Student: The target is a GYD family protein from Archaea, with this sequence: MPVYVILGRYTQEGVAKIKTSPEKREAAQKVFESIGGALKDFYHTLGQHDFVAVCEAPDEEAMMKALLIIARKGEVRTETLTAIPADKGAEILKDLP

The starting nanobody, numbered sequentially along its chain, is: QVQLQESGGGLVQAGDSLRLSCAASGRISSPYLRGWFRQAPGKEREFVAGIYWSNGRTHYADFVKGRFTISRDNVKNTVYLQMNSLKPEDTAVYYCAAFSFYYDDDDFSVEAYWGQGTQVTVSS

Folding the sequences together gives this model.
Amino acid sequence: MPVYVILGRYTQEGVAKIKTSPEKREAAQKVFESIGGALKDFYHTLGQHDFVAVCEAPDEEAMMKALLIIARKGEVRTETLTAIPADKGAEILKDLP
Amino acid sequence: QVQLQESGGGLVQAGDSLRLSCAASGRISSPYLRGWFRQAPGKEREFVAGIYWSNGRTHYADFVKGRFTISRDNVKNTVYLQMNSLKPEDTAVYYCAAFSFYYDDDDFSVEAYWGQGTQVTVSS
């Protein structure tokens, strides 16, 4: 299943509600399950981003739905990377000319 | 208020087939995805197959590899999982799930409904 990395920042609304972050993580997991995916990992981060999440979704359409469902609350802003697991990357490299 | 009830699990041999059923009692408002998840002992619950309720599009986990087929009966409000070419690694409790979305006040939420699970055991 395709893997995505989400780089997140809290908005002012999100920071004001930061104590509900564990409940928001659980709600996000339900969203990813609802599109046939999964929330695999979540990290609070220091620096430019406030959190990083690793998730799976069946395709970009499903991923877009999950991201928009989460974003509608106005508590986070996200940037999403399409990701290739390292072992799959190694297989692709074998086929380079 | 909505109850999901799985049936059709059991003990079978590798290579056999089983058909799981999931009947919903009551009405699910704004249905989005109905599907199947499974959980083996000591492992996390994982997605198996799903069907989008509005358009009937299906989606499968990679490990299914064409062996399973999800289908629905809108009249009976039931979802099926046809499992062919079963392997010992398919041994798990299989849960049906239904997801709907609703808007409550100023918040958008996912409602998730889960069945109690049905055991599938595949012996070699």

Tutor: All structures and binding changes here are computed predictions, not lab measurements.

Student: Weaker or stronger: the binder with L33S, F99G, F108V and S109T?

Tutor: Weaker, by prediction. In the parent sequence, Leu33 in CDR1 rests on the target's Ser34. In CDR3, Phe99 covers target Glu33 and Ser34, Phe108 lies against target Ile69 and Arg72, and Ser109 has no lasting partner. The variant cannot be placed reliably, perhaps because shrinking three hydrophobic side chains removes too much contact surface.

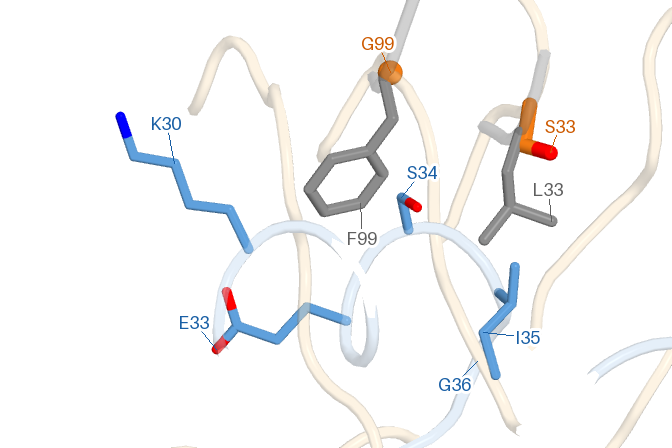
L33S and F99G laid onto the parent's pose, with old side chains gray, new ones orange, and target residues, including Glu33 and Ser34, blue. These views use one predicted model apiece and draw its polar contacts as dashes; the discussion ignores those that don't recur across predictions.

Student: Suppose someone swaps in Y52V and F99Q. Is that an upgrade for binding?

Tutor: No, a predicted downgrade. Tyr52 in CDR2 only grazes target Ile35 and Ala62, while Phe99 presses on target Glu33 and Ser34. No dependable pose emerges. Flexible, polar glutamine may be a poor substitute for a flat ring, though either mutation could be responsible.

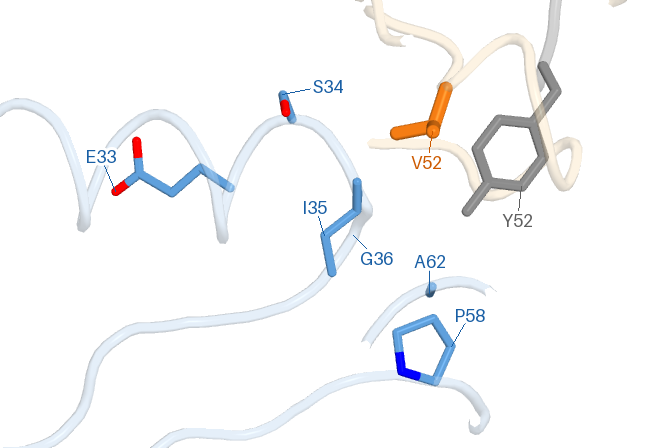
Y52V near target Ile35, Pro58 and Ala62.

Student: Y32F, L33I, F99W and D107E: good idea or bad idea for binding?

Tutor: Bad idea; predicted binding drops. The parent's Tyr32, Leu33 and Phe99 gather around target Ser34, and its Asp107 forms a salt bridge with target Lys73. Each mutation is chemically conservative, yet the variant's placement is uncertain, which suggests that exact shape matters somewhere in this set.

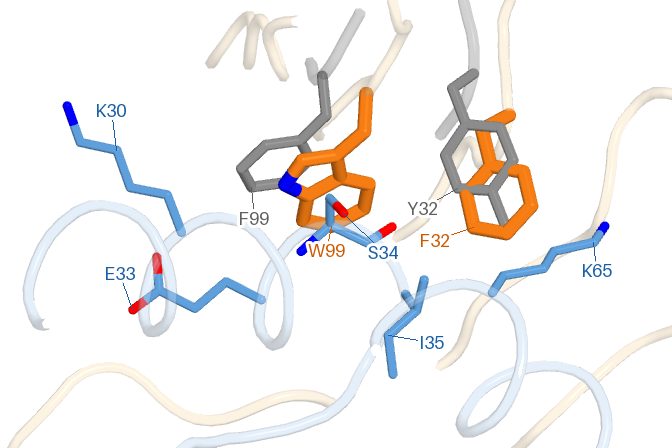
Y32F and F99W beside target Glu33, Ser34 and Ile35.

Student: Does the variant with Y32L, R57Y, F99P and F108A bind less well than the parent sequence?

Tutor: Yes, less well in the prediction. It gives up the rings facing target Glu33 to Ile35, Ile69 and Arg72, along with the charge that pairs Arg57 in CDR2 with target Glu61. Proline could also distort CDR3. Without a trustworthy pose, these remain possible causes only.

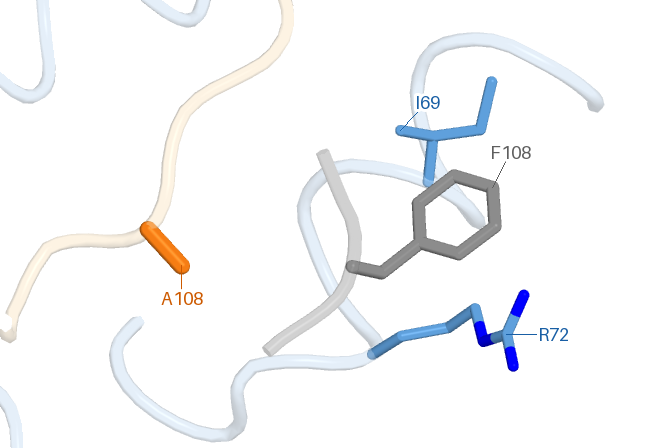
F108A laid onto the parent's pose, by target Ile69 and Arg72.

Student: Do Y52R and F99V make the binder stick better to the target?

Tutor: No, they are predicted to make binding worse. Arginine would bring a positive charge near the target's hydrophobic Ile35, and valine may be too short to cover target Glu33 and Ser34 as Phe99 does. That is inference, since the variant finds no clear position.

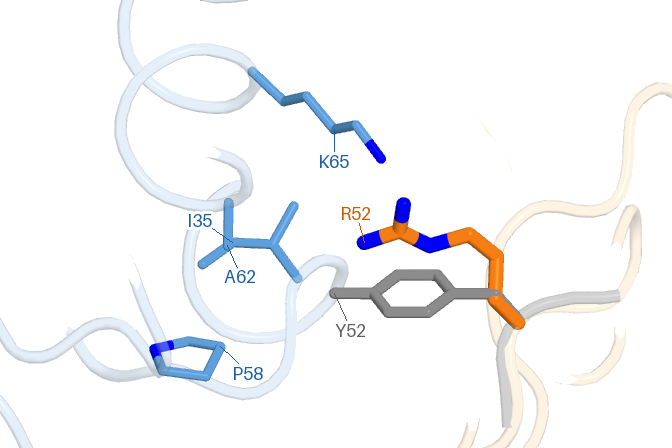
Y52R laid onto the parent's pose, near target Ile35, Ala62 and Lys65.

Student: If Y32F, R57K, F101L and S109D are adopted, are they worth keeping?

Tutor: Yes, predicted binding improves, and this becomes the parent sequence. Asp109 forms a salt bridge with target Lys73, where serine had no steady partner. Phe32 keeps tyrosine's contacts with target Ser34 and Ile35 and adds Lys65, while Lys57 preserves the bridge to target Glu61. Leu101 touches target Ile69 more lightly than phenylalanine did, but binder Val110 now reaches it. The new charge pair and packing plausibly help, though no mutation is isolated.

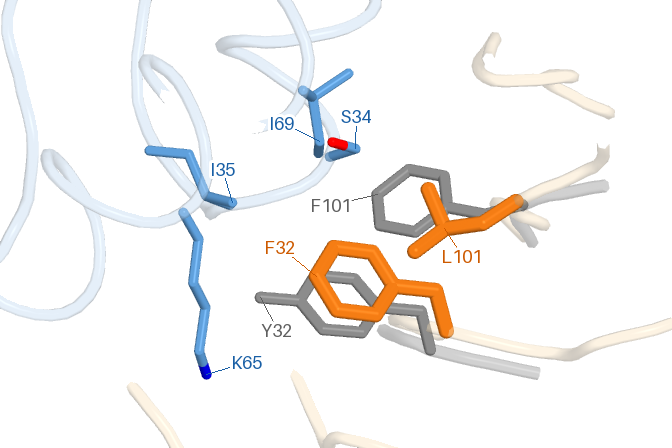
Y32F and F101L with target Ser34, Ile35, Lys65 and Ile69.

Student: Weaker or stronger with S100L and Y103W?

Tutor: Much weaker, as modelled. In the parent's CDR3, Ser100 makes no regular contact and Tyr103 just brushes target Arg72, so the contacts do not explain the loss. The variant has no reliable pose; added bulk might alter the loop's shape.

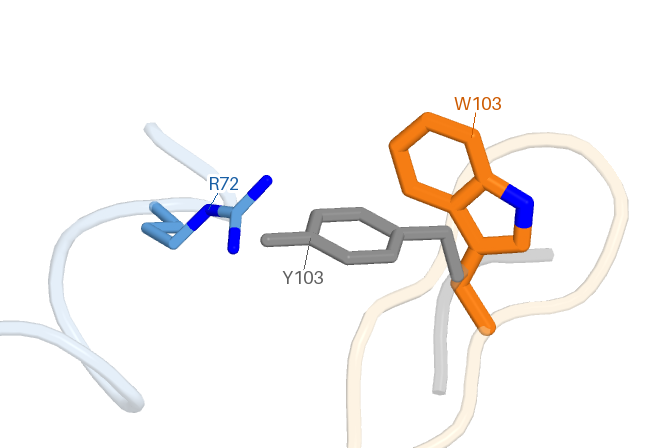
Y103W beside target Arg72.

Student: Would swapping in Y103R and D109S be an upgrade?

Tutor: No, a large predicted downgrade. Returning position 109 to serine removes the charge that pairs with target Lys73, and arginine puts a positive charge where Tyr103 skims target Arg72. Both seem ill suited to this basic patch, although the resulting complex is too uncertain to inspect.

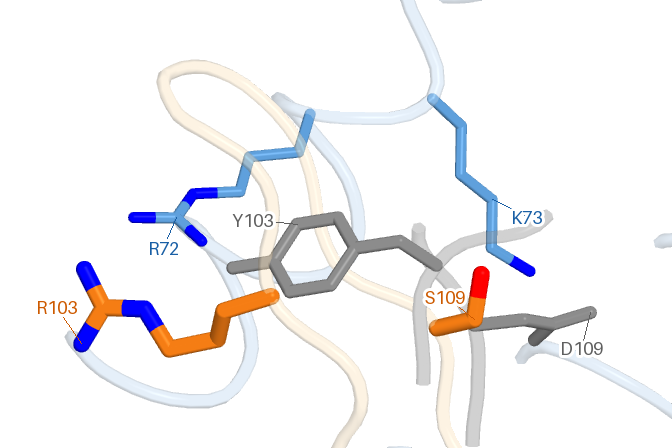
Y103R and D109S laid onto the parent's pose, facing target Arg72 and Lys73.

Student: F32L with V110G: good idea or bad idea?

Tutor: Bad idea; computed binding drops sharply. The parent's Phe32 nestles against target Ser34, Ile35 and Lys65, and its Val110 against target Val31 and Ile69. No convincing pose remains. Leucine lacks the broad ring and glycine has no side chain, so packing against these helices probably suffers.

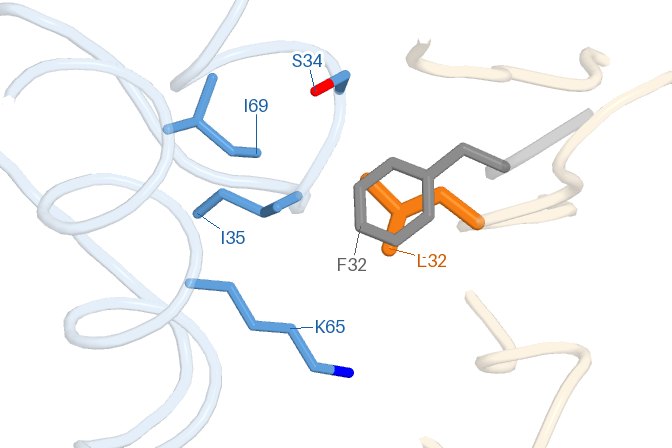
F32L among target Ser34, Ile35, Lys65 and Ile69.

Student: Does the L33S and Y52F variant bind less well than the parent sequence?

Tutor: No, it is predicted to bind better, and both mutations carry forward. Where Leu33 leaned on target Ser34 and Ile35, Ser33 makes a hydrogen bond to the backbone of Ser34. Phe52 settles against target Ile35 and Lys65, which tyrosine only grazed. Losing the hydroxyl may let the ring sit closer to their hydrocarbon portions, but either mutation could supply the gain. L33S also appears in an earlier losing variant, so a group's result need not apply to each member.

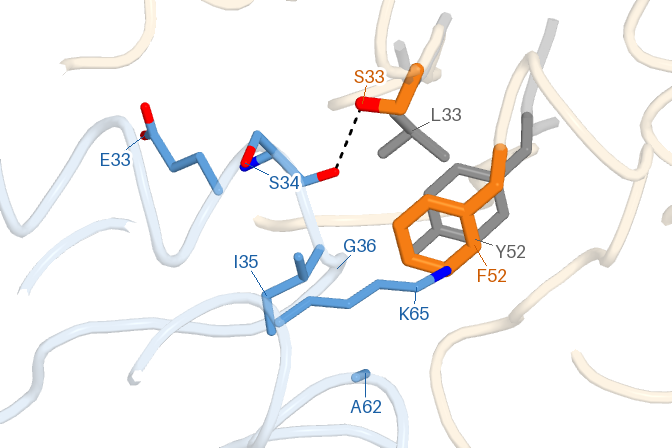
Y52F and L33S with target Ser34, Ile35 and Lys65.

Student: In your view, do F32R, K57I, D107E and D109E make the binder stick better?

Tutor: No, they make predicted binding far worse. Arginine puts a charge where Phe32 fits among target Ser34, Ile35, Lys65 and Ile69. Isoleucine cannot replace Lys57's salt bridges to target Asp59 and Glu61. The glutamates lengthen Asp107, already near the like-charged target Glu75, and Asp109, which pairs with target Lys73. Any of these might explain why no firm pose appears.

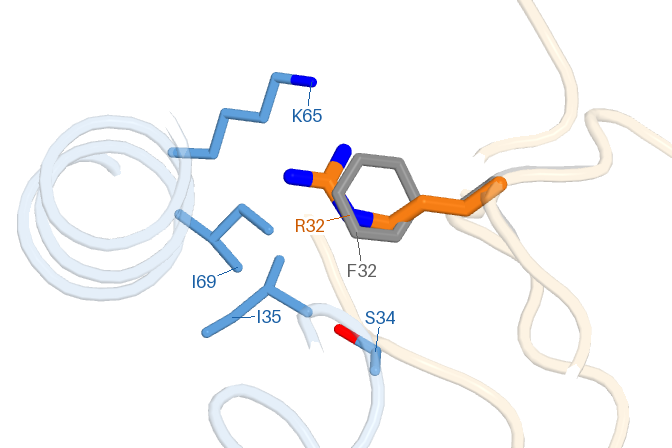
F32R near target Ile35, Lys65 and Ile69.

Student: Would F99Q and L101I be worth keeping for binding purposes?

Tutor: No, modelled binding declines steeply. Gln99 retains phenylalanine's contact with target Ser34 but loses Glu33, while Ile101 meets target Ile69 as leucine did. Elsewhere, the binder's Lys57 and His59 gain contacts with target Glu61 and Ile35, respectively. However, CDR3 loses its packing on target Arg72 and Val31 and its salt bridge to Lys73, suggesting that local changes loosen the wider loop.

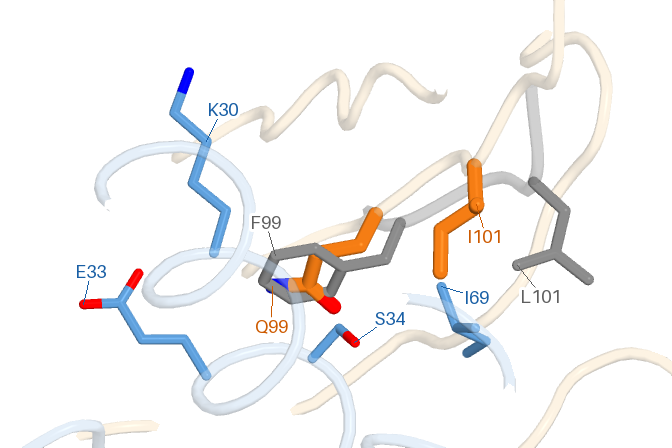
F99Q and L101I with target Glu33, Ser34 and Ile69.

Student: Weaker or stronger: the binder with Y103W and F108H?

Tutor: Stronger by prediction, making this the new parent sequence. Tyr103 had no stable contact, whereas Trp103 lies across target Leu68, Ile69 and Arg72. His108 gives up phenylalanine's packing on Ile69 and Arg72. The backbones of binder Tyr102, Trp103, Asp105 and His108 now hydrogen-bond to that arginine, and binder Asp106 rests against it, although Val110 leaves target Ile69. The loop appears to wrap around Arg72, whose side chain is a good donor to backbone carbonyls. Since Y103W fares badly alongside S100L, its value may depend on its neighbours.

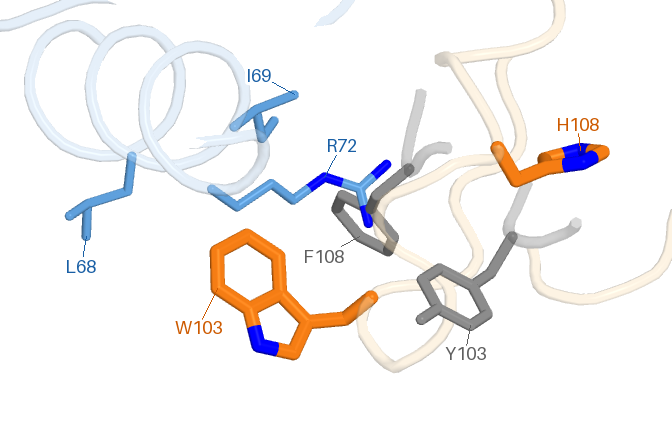
Y103W and F108H by target Leu68, Ile69 and Arg72, with the old binder laid onto the new pose.

Student: Suppose S33T, F52H, F99I and V110P go in. Is that an upgrade?

Tutor: No, a major downgrade in the prediction. All four positions engage the target: Ser33 bonds to its Ser34 backbone, Phe52 meets its Ile35 and Lys65, Phe99 its Glu33 and Ser34, and Val110 its Val31. The variant's position is unresolved. New branching, a more polar ring or proline's rigidity could each spoil the fit.

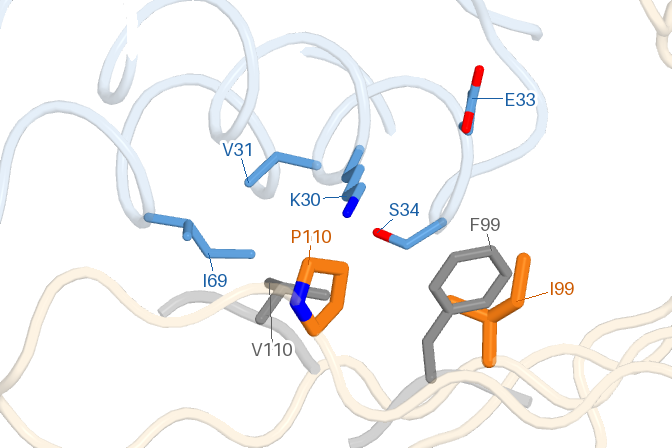
V110P and F99I near target Val31, Glu33 and Ser34.

Student: How about L101D, D106E, D107N and A112L: good idea or bad?

Tutor: Bad idea; expected affinity falls a long way. Leu101 sits on target Ile69 and Asp106 on target Arg72, while Asp107 and Ala112 scarcely reach target Lys73 and Lys30. Placing aspartate's charge against hydrophobic Ile69 is a likely cost, but there is no credible pose to confirm it.

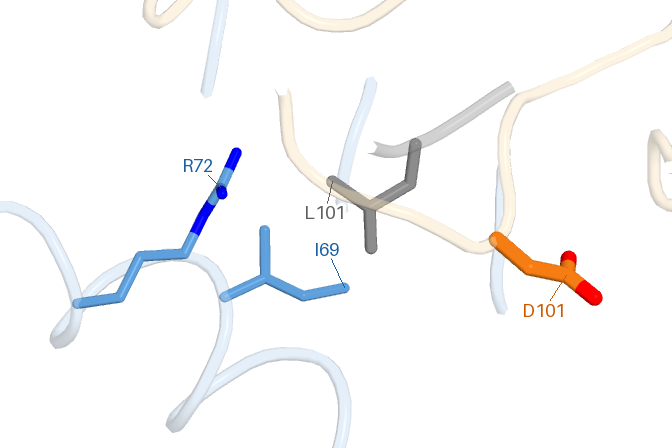
L101D laid onto the parent's pose, beside target Ile69 and Arg72.

Student: Does the F99W and D106H variant bind less well than the parent sequence?

Tutor: Yes, far less well, as computed. Trp99 still covers target Glu33 and Ser34, but His106 loses aspartate's contact with target Arg72. The binder shifts, its Tyr102 loses the backbone bond to Arg72, and its Trp103 lifts off target Leu68 and Ile69. The larger ring may displace the binder, or the loop may need an acid near that arginine.

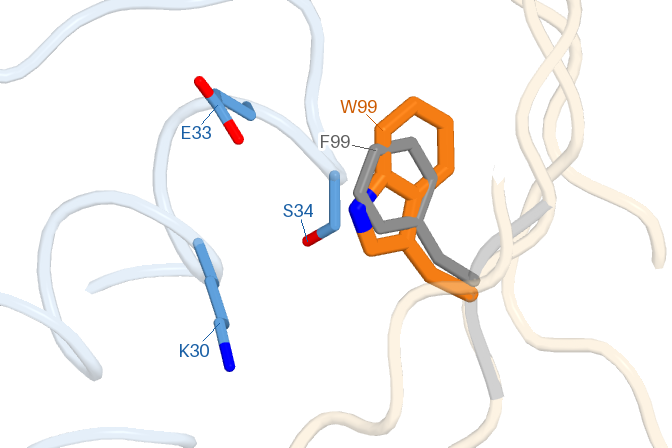
F99W with target Lys30, Glu33 and Ser34.

Student: Do K57Y and D109Y help the binder stick to the target?

Tutor: No, predicted binding is much worse. Lys57 pairs with the target's acidic Asp59 and Glu61, and Asp109 with its basic Lys73. Neutral tyrosines cannot form these salt bridges, which may be why the variant has no well-defined placement.

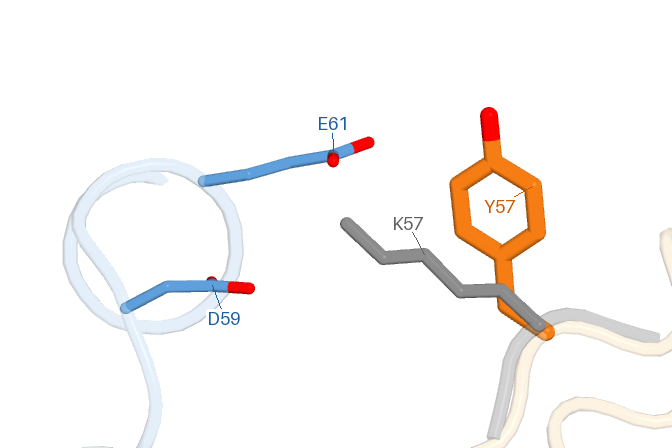
K57Y laid onto the parent's pose, facing target Asp59 and Glu61.

Student: If F99L and D109G are adopted, are they worth keeping?

Tutor: No, computed binding declines greatly. Leucine stays hydrophobic but lacks the flat face Phe99 presents to target Glu33 and Ser34, and glycine removes the acid paired with target Lys73. The pose is uncertain, and the two possible costs cannot be separated.

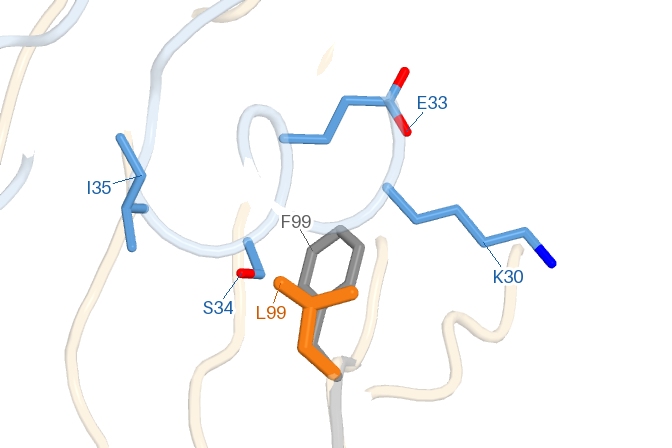
F99L laid onto the parent's pose, by target Glu33 and Ser34.

Student: Weaker or stronger with F52Y and Y102W?

Tutor: Neither; predicted binding is about the same, so the parent sequence stays. Tyr52 meets target Ile35 and Lys65 as phenylalanine does, while Trp102 loses the backbone bond to target Arg72 and only brushes it. Binder Glu44 gains a salt bridge to target Lys40, and new packing appears at target Lys73 and Ala27, but contacts with target Asp59, Pro58 and Met1 are lost. These changes may cancel out, and a hydroxyl at position 52 seems tolerable in this setting.

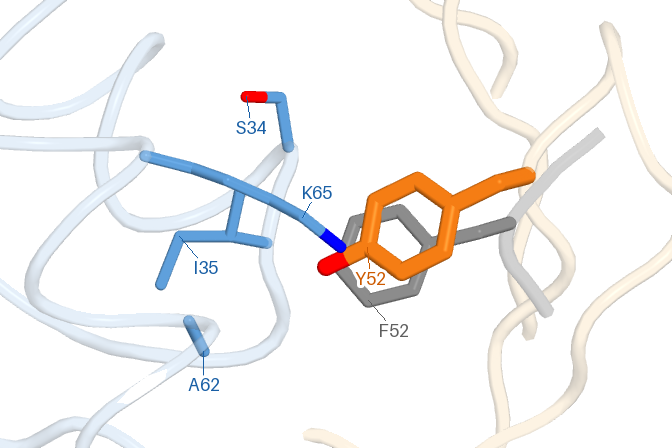
F52Y near target Ser34, Ile35 and Lys65.

Student: Which design comes out best overall?

Tutor: The one carrying Y32F, L33S, Y52F, R57K, F101L, Y103W, F108H and S109D. It is predicted to bind far better than the starting nanobody, with a confidently modelled interface. Its sequence is: QVQLQESGGGLVQAGDSLRLSCAASGRISSPFSRGWFRQAPGKEREFVAGIFWSNGKTHYADFVKGRFTISRDNVKNTVYLQMNSLKPEDTAVYYCAAFSLYWDDDDHDVEAYWGQGTQVTVSS

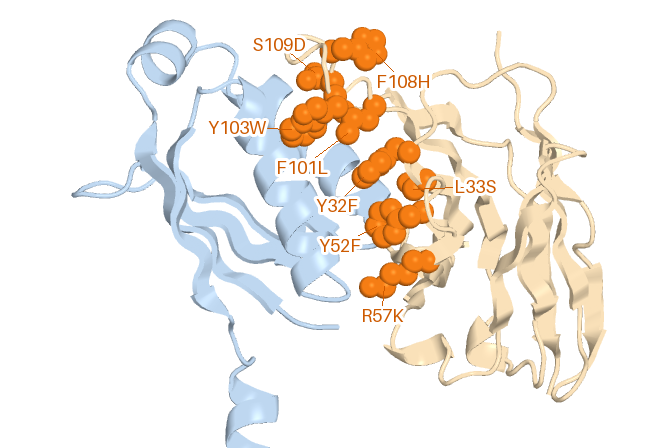
The whole final complex, with the target pale blue, the binder pale orange, and side chains that differ from the start as orange spheres.

Student: So what does this target want from a binder?

Tutor: The predictions favor aromatic rings at binder positions 32, 52 and 99, around the target's helical Glu33, Ser34 and Ile35, with a small Ser33 bonding to the backbone there. The framework contributes too: Phe37, Arg45 and Trp114 surround target Glu33, while Phe47 and Asp62 meet target Met1.

At target Leu68, Ile69 and Arg72, they favor hydrophobic packing from Leu101 and Trp103, with the CDR3 backbone, including that of His108, accepting hydrogen bonds from the arginine. Binder Val110 covers target Val31. Complementary charges complete the interface, with Lys57 facing target Asp59 and Glu61, and Asp109 facing target Lys73.

They disfavor variants that put charges at the packing positions 32 and 101, neutralize those salt bridges, or place glycine or proline at 110. Every variant replacing Phe99 also fares worse, whether the substitute is smaller, larger or polar. Because the mutations always come in groups, these patterns are better evidence for combinations than for any single residue.